User: The target is a phage tail assembly protein from Achromobacter, possibly just one domain of it.

Target sequence: MSAKTITGKLSFGVEFDGQDHVEFELRLFTAGDNIAALMEVGPENGMRLSCAMLARALMRLGDIPKDALTYAFLAENLVDDDFDVLMLAQSELKKKLRLSSASSPTIGKPSPSLESTATASDVSGA

Starting minibinder: NRLRSSERRELKRIYDKDYDLLVDNYDFLKDALDDASSDEADLIRALLEALAEPIRKNEKMRAMLD

This is the structural model for those sequences.
């Protein structure tokens, strides 16, 4: 079982508070990220959309406070090569989780015999 | 009058990248419709409609650069 994030290093990094930051941790994009990005930057430019999504999916970039990792900050400071690094990390994480899911049997975890409701969310109510 | 080969190649790369990103967003939202509530589905359909024109414009630009 792999973590639900991927870590890696940017090629050039981002300067914040006089330090260069290169180490990142990234989760997969969600539909919510996509909706929020579209609401923030509009649908006209895929690079802007992706930057806005990355701002939401970046769990960590060096020691930069998470609330500083905004679309505007990334759009101004993330060079094209590092944008590509993060987008490749998305693809790699997606592939990793797909392989983990495909090799993971349903054995030992709920299906029909454990309340067939969606996950354990209704266990207490039922 | 015409773009140099290197300039055409760079513009093509930019539009190809943008196209892939837009289409990925479109497909991601389209897949999200399957699990959406009634209100969420209306929002998602509006966003899919909003994405359609930029995608079409990009397709046209890419064709011109081919």
């Amino acid at each position: 079982m792999s973590a639900k994030t991927i870590t890696g290093k940017l090629s050039f990094g981002v300067e914040f508070d006089g330090q260069d930051h290169v180490e990142f941790e990234l989760r997969l994009f969600t539909a919510g990220d996509n909706i929020a990005a579209l609401m923030e930057v509009g649908p006209e430019n895929g690079m802007r959309l992706s930057c806005a999504m990355l701002a939401r999916a970046l769990m960590r970039l060096g020691d930069i406070p998470k609330d500083a990792l905004t679309y505007a900050f990334l759009a101004e400071n993330l060079v094209d090569d590092d944008f590509d690094v993060l987008m490749l990390a998305q693809s790699e994480l997606k592939k990793k989780l797909r392989l983990s899911s495909a090799s993971s049997p349903t054995i030992g975890k709920p299906s029909p015999s454990l309340e067939s409701t969606a996950t354990a969310s209704d266990v207490s109510g039922a | 009058n015409r773009l140099r080969s290197s300039e055409r190649r760079e513009l093509k790369r930019i539009y190809d990248k943008d196209y892939d990103l837009l289409v990925d967003n479109y497909d991601f939202l389209k897949d999200a419709l399957d699990d959406a509530s009634s209100d969420e589905a209306d929002l998602i359909r509006a966003l899919l409609e909003a994405l359609a024109e930029p995608i079409r414009k990009n397709e046209k630009m890419r064709a011109m650069l081919d």

All structures and binding outcomes here come from computed models of the complex, not from measurements.

The first variant combines Arg13Lys, Phe28Tyr, Leu43His and Ala50Leu. On the binder's first helix, Arg13 forms a salt bridge with target Asp80, and Phe28 rests against target Phe29, Thr30, Ala31 and Asn34. On its second, Leu43 grazes target Ile35 and Ala50 meets target Pro43. Would predicted binding get stronger?

Expert: No, it is predicted to weaken sharply. The model cannot place this variant reliably, so its contacts are unknown. Leucine may crowd a spot that suits alanine, but any of the four substitutions could be responsible. The starting sequence remains the working design.

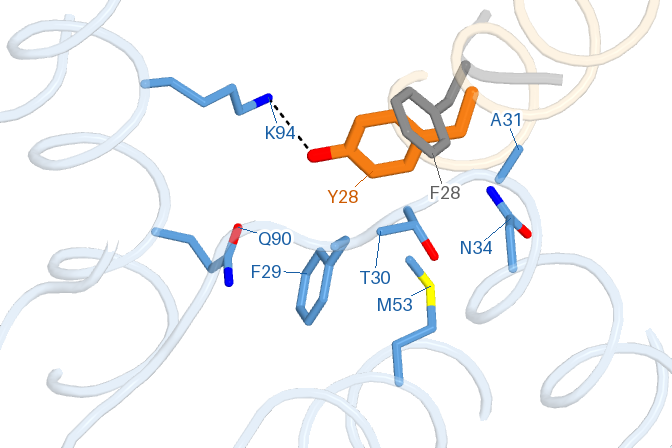
Phe28Tyr near target Phe29, Thr30, Ala31 and Asn34, with the old side chain gray, the new one orange and target residues blue. Dashes in these pictures mark polar contacts in a single prediction; the text follows the consensus of the predictions, so the two can differ.

User: Next come Leu29Tyr, Ala50Met, Leu51Val and Pro54Lys. Binder Leu29 touches target Asn34 and Leu38, Ala50 touches Pro43, Leu51 touches Leu38 and Pro43, and Pro54 touches Pro43 and Glu44. True or false: predicted binding changes very little.

Expert: False; it deteriorates greatly in the prediction, and no dependable pose emerges. Reshaping so many nonpolar side chains together probably spoils the fit around target Leu38 and Pro43.

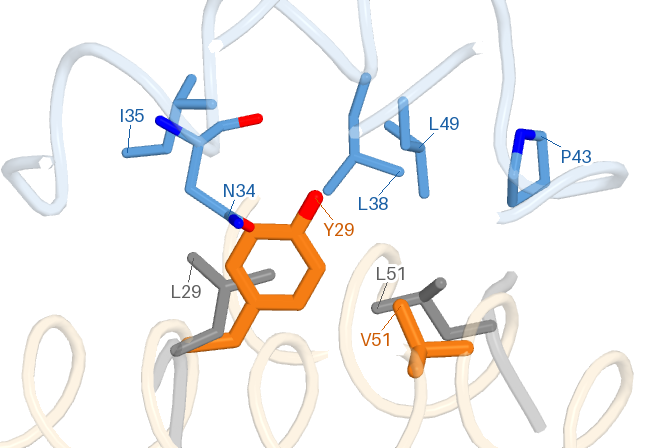
Leu29Tyr and Leu51Val near target Asn34, Leu38 and Pro43, with the designs superimposed.

User: Consider Ile14Leu, Phe28Asp, Glu53Ile and Lys57Asn. Of these binder residues, only Phe28 has steady contacts, with target Phe29, Thr30, Ala31 and Asn34. Is the set expected to enhance or reduce affinity?

Expert: It is expected to enhance it greatly, and this becomes the working design. Asp28 gives up the aromatic packing and forms a salt bridge with target Lys94, while binder Asn25 gains a backbone hydrogen bond with target Asn34. The other new residues make no lasting contact. The charge pairing is a plausible reason, though Phe28Asp is not isolated and the others could help indirectly.

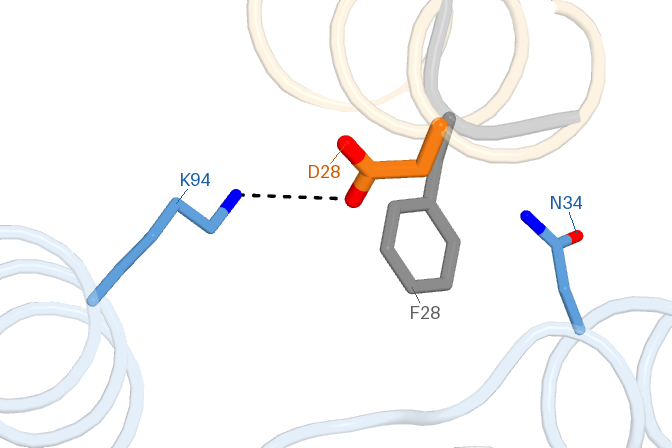
Phe28Asp near target Asn34 and Lys94, with the designs superimposed.

User: How would you rate Arg2Ser, Ile53Glu, Pro54Asp and Met64Ala together? Binder Pro54 sits against target Pro43 and Glu44, and the rest have no regular contact.

Expert: Very harmful to predicted binding, most likely. The binding arrangement becomes uncertain. Aspartate would put a negative charge near target Glu44 in place of a nonpolar ring, which could be costly. Returning binder position 53 to glutamate might also undo part of the earlier gain.

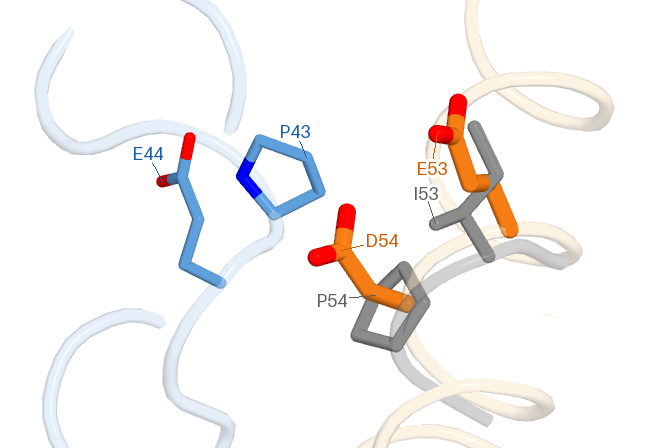
Pro54Asp and Ile53Glu, shown with target Pro43 and Glu44.

User: Leu21Val alters a first-helix residue that lies against target Gly46, Met47 and Phe83. Keep or toss, going by predicted binding?

Expert: Toss; modelled binding gets much worse. Val21 still touches Gly46 but no longer reaches Met47 or Phe83. Valine is shorter than leucine, so it probably leaves this hydrophobic patch underfilled. It is also less favorable in a helix.

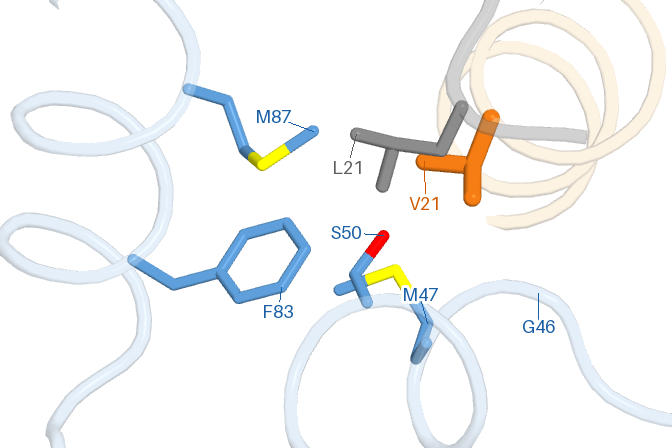
Leu21Val near target Gly46, Met47 and Phe83.

User: Binder Leu51 nestles against target Leu38 and Pro43. If the working design carried Leu51Tyr, would its predicted binding strengthen?

Expert: No, it is expected to become far weaker, with no trustworthy placement on the target. The leucine's shape seems to matter here, and a rigid ring tipped with a hydroxyl may not fit the same space.

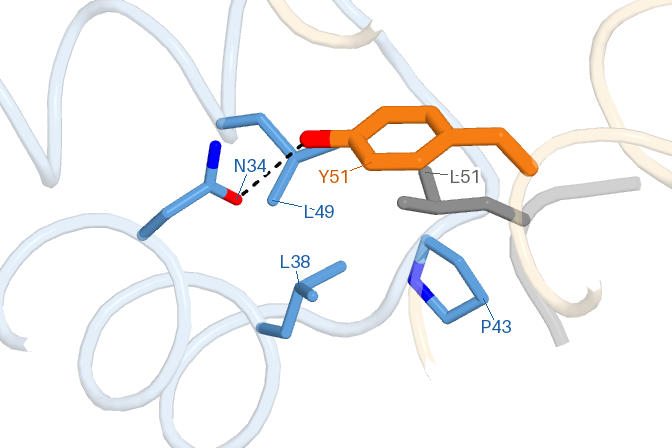
Leu51Tyr near target Leu38 and Pro43.

User: In the working design, binder Leu29 contacts target Asn34 and Ile35. True or false: Leu29Phe makes little difference to predicted binding.

Expert: False; computed binding falls steeply, and the model settles on no clear complex. Phenylalanine is still hydrophobic, so the likely problem is its size or flat shape against the target helix.

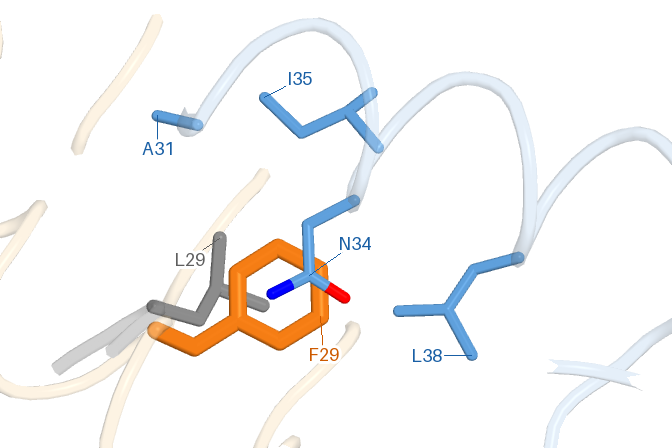
Leu29Phe near target Ala31, Asn34, Ile35 and Leu38.

User: Now take Asn25Ala, Leu43Phe, Leu51Phe and Pro54Glu. Binder Asn25 hydrogen-bonds with target Asn34 and packs against Asn34, Leu49 and Met53. Leu43 brushes target Ile35, Leu51 meets Leu38 and Pro43, and Pro54 meets Pro43 and Glu44. Is the expected effect affinity-enhancing or affinity-reducing?

Expert: Strongly reducing, by the prediction. No reliable contacts can be read. Another aromatic at binder position 51 and another acid near target Glu44 are reasonable suspects, but the result says little about any one substitution.

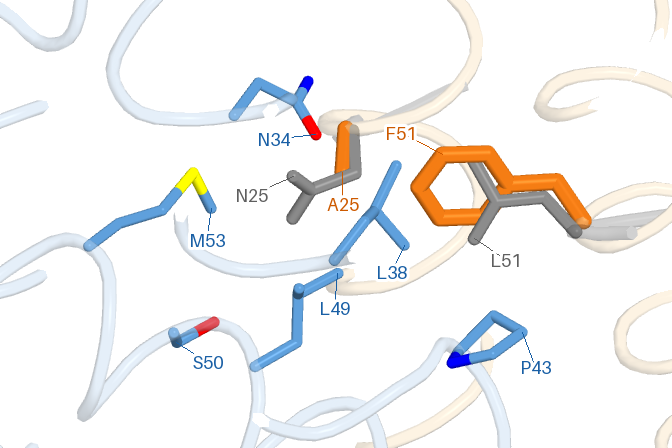
Asn25Ala and Leu51Phe near target Asn34, Leu38, Pro43 and Leu49.

User: Rate the combination of Lys17His, Asp28Glu, Leu29Phe and Leu47Glu. Binder Lys17 lies on target Met47 and Phe83 and pairs with Asp84. Asp28 pairs with target Lys94, Leu29 touches Asn34 and Ile35, and Leu47 touches Ile35 and Leu38.

Expert: Most likely very harmful to predicted binding, and the pose is left in doubt. Leu29Phe already fares badly alone. In addition, Glu47 would press a charge against hydrophobic target residues, and the mostly neutral histidine would probably lose the lysine's salt bridge.

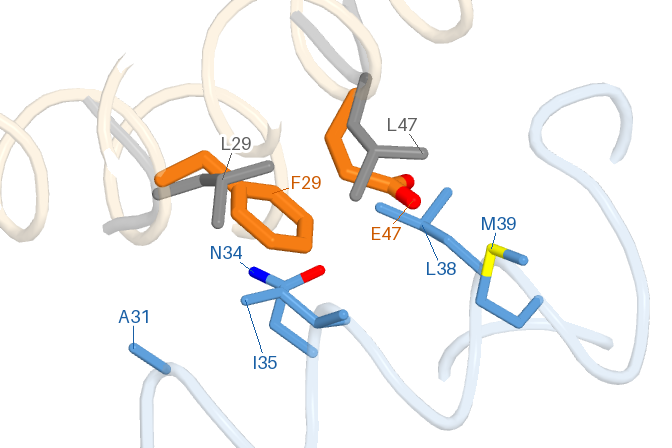
Leu47Glu and Leu29Phe near target Asn34, Ile35 and Leu38, with the designs superimposed.

User: What about Asn25Ala alone? Binder Asn25 has side-chain and backbone hydrogen bonds with target Asn34, and packs against Asn34, Leu49 and Met53. On predicted binding, keep or toss?

Expert: Keep; predicted binding improves, and Ala25 joins the working design. It retains only the backbone hydrogen bond with Asn34, so the contacts do not explain the gain. Alanine may stabilize the binder's helix, or avoid burying a polar amide beside target Leu49 and Met53. Its earlier companions evidently masked the benefit.

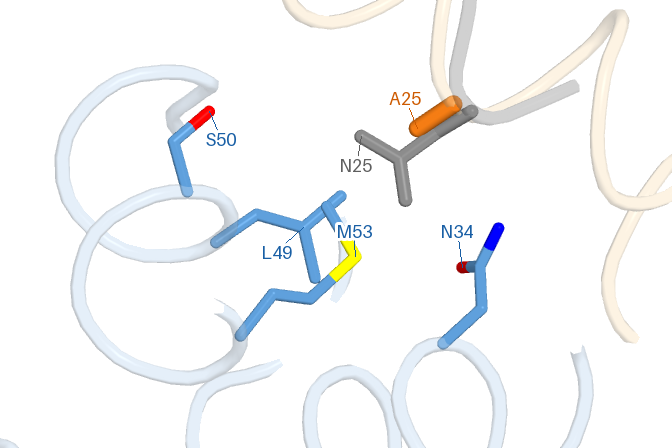
Asn25Ala near target Asn34, Leu49, Ser50 and Met53.

User: Binder Asp18 hydrogen-bonds to the backbone of target Gly46, and Leu22 rests on that same glycine. Asp28 pairs with target Lys94, and Pro54 touches Pro43 and Glu44. Would Asp18Asn, Leu22Tyr, Asp28Ala and Pro54Leu together strengthen predicted binding?

Expert: No, the prediction is much weaker binding, without a convincing pose. Ala28 cannot form the salt bridge, and tyrosine may be too bulky where the binder approaches Gly46 closely. The individual effects cannot be separated.

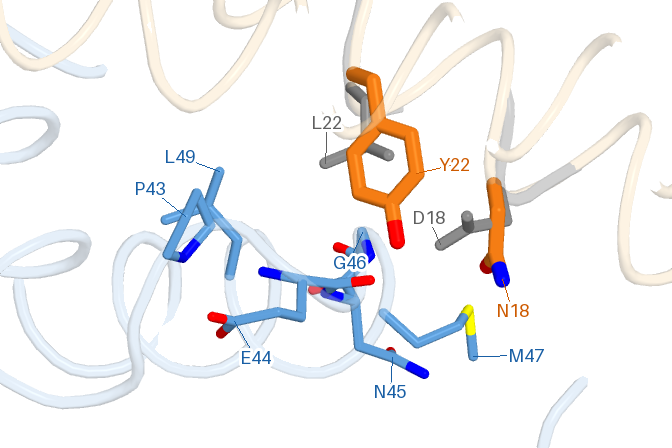
Leu22Tyr and Asp18Asn near target Asn45, Gly46 and Met47, with the designs superimposed.

User: Leu51Tyr comes up again, now with Ala25 in place. Binder Leu51 still touches target Leu38 and Pro43. True or false: predicted binding hardly moves.

Expert: False; it is again predicted to deteriorate badly, with no secure docking position. The same result in both backgrounds suggests that tyrosine is a poor local fit.

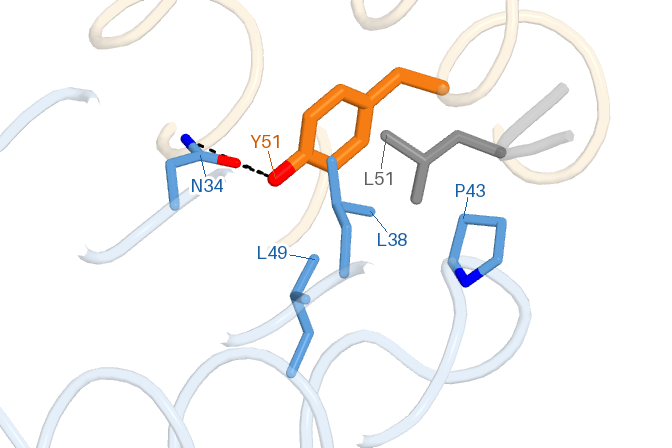
Leu51Tyr near target Asn34, Leu38, Pro43 and Leu49.

User: Another variant has Lys17Glu, Ala25Ser, Leu47Val and Leu51Arg. Binder Lys17 touches target Met47 and Phe83 and forms salt bridges with Asp80 and Asp84. Ala25 has its backbone bond with target Asn34, Leu47 meets Ile35 and Leu38, and Leu51 meets Leu38 and Pro43. Should we expect higher or lower affinity?

Expert: Far lower affinity is expected, and the model gives no firm complex. Glu17 would face the target's aspartates with a like charge, while Arg51 would bring a charge onto a nonpolar patch. Either could hurt, as could the other two substitutions.

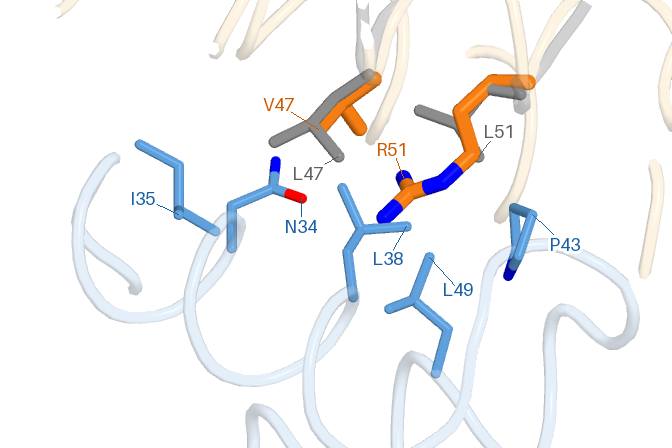
Leu51Arg and Leu47Val near target Ile35, Leu38 and Pro43, with the designs superimposed.

User: Rate Pro54Ala by itself. This second-helix proline sits against target Pro43 and Glu44.

Expert: Very harmful to computed binding, most likely, and the binder's position becomes unclear. Alanine usually suits a helix better, so the proline seems to supply something specific. Its ring may fit the target loop, or it may bend the binder's helix usefully. Either would be consistent with the losses in variants carrying lysine, aspartate, glutamate or leucine here.

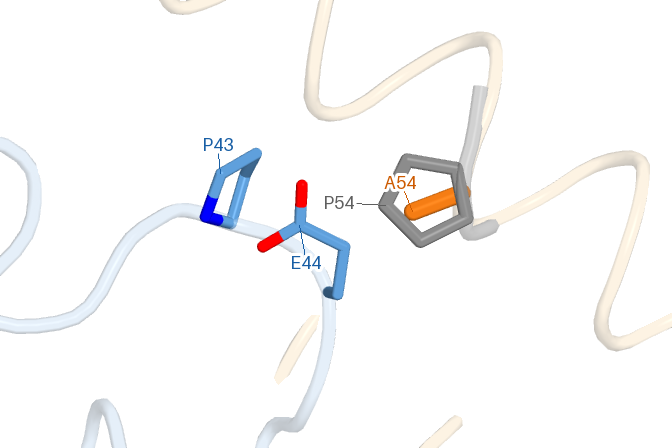
Pro54Ala near target Pro43 and Glu44, with the designs superimposed.

User: Lys17Ala replaces the binder residue that lies on target Met47 and Phe83 and pairs with Asp80 and Asp84. Keep or toss, for predicted binding?

Expert: Toss; predicted binding worsens greatly, leaving no credible pose. Lysine probably serves twice, with its hydrocarbon stem on the nonpolar residues and its charged tip at the aspartates. Alanine offers neither the reach nor the charge.

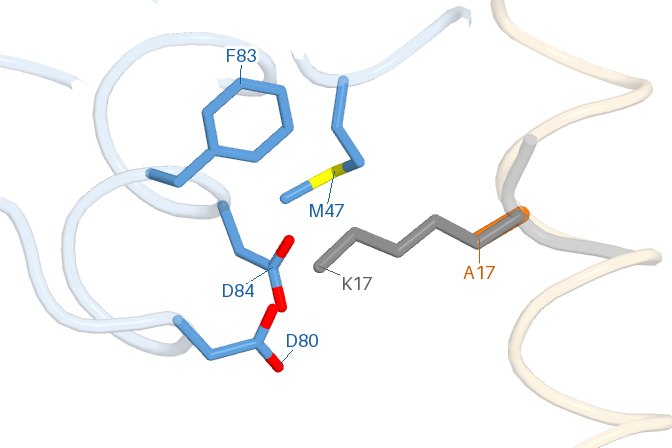
Lys17Ala near target Met47, Asp80, Phe83 and Asp84, with the designs superimposed.

User: Binder Leu29 rests against target Asn34 and Ile35. Would Leu29Pro make predicted binding stronger?

Expert: No, it is predicted to weaken severely, and the complex cannot be modelled with confidence. Proline lacks leucine's reach and has no backbone hydrogen to donate, so it may distort the first helix right beside binder Asp28.

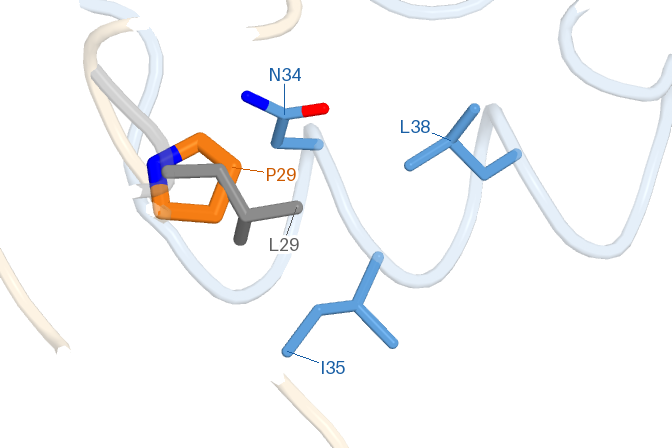
Leu29Pro near target Asn34, Ile35 and Leu38, with the designs superimposed.

User: Which design comes out best overall?

Expert: The one carrying Ile14Leu, Asn25Ala, Phe28Asp, Glu53Ile and Lys57Asn. It is predicted to bind far better than the starting design, with a confidently modelled interface.

Final sequence: NRLRSSERRELKRLYDKDYDLLVDAYDDLKDALDDASSDEADLIRALLEALAIPIRNNEKMRAMLD

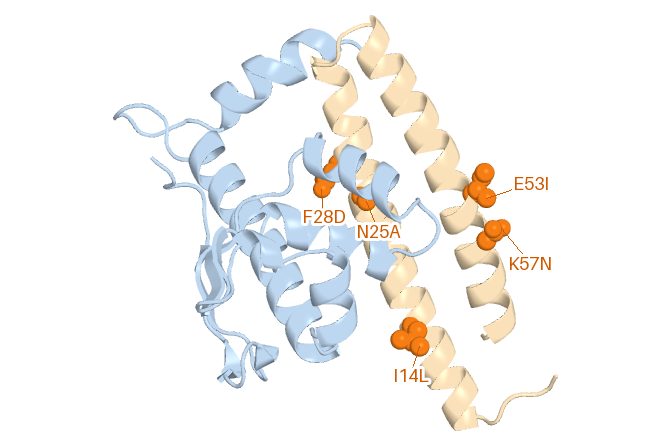
The whole final complex, with the target pale blue, the binder pale orange and side chains that differ from the start as orange spheres.

User: What does this target want from a binder?

Expert: The predictions favor closely fitted nonpolar side chains flanked by complementary charges. On the binder's first helix, they favor Lys17 reaching target Asp80 and Asp84, and Leu21 covering target Gly46, Met47, Phe83 and Met87. They also prefer a small alanine to asparagine at position 25, and Leu29 against target Asn34 and Ile35. On the second helix, they favor Leu51 against target Leu38 and Pro43, and Pro54 against the target's Pro43 and Glu44. Single substitutions support each of these choices.

Other binder positions are less certain because they change only in groups: Asp28 pairing with target Lys94, Asp18 and Leu22 at target Gly46, and Leu47 on target Ile35 and Leu38.

The predictions argue against shortening binder Lys17 or Leu21, replacing Pro54, putting aromatic rings at positions 29 or 51, and placing proline at 29. More tentatively, they disfavor charges on the hydrophobic patch around target Leu38, and acids facing target Glu44, Asp80 or Asp84.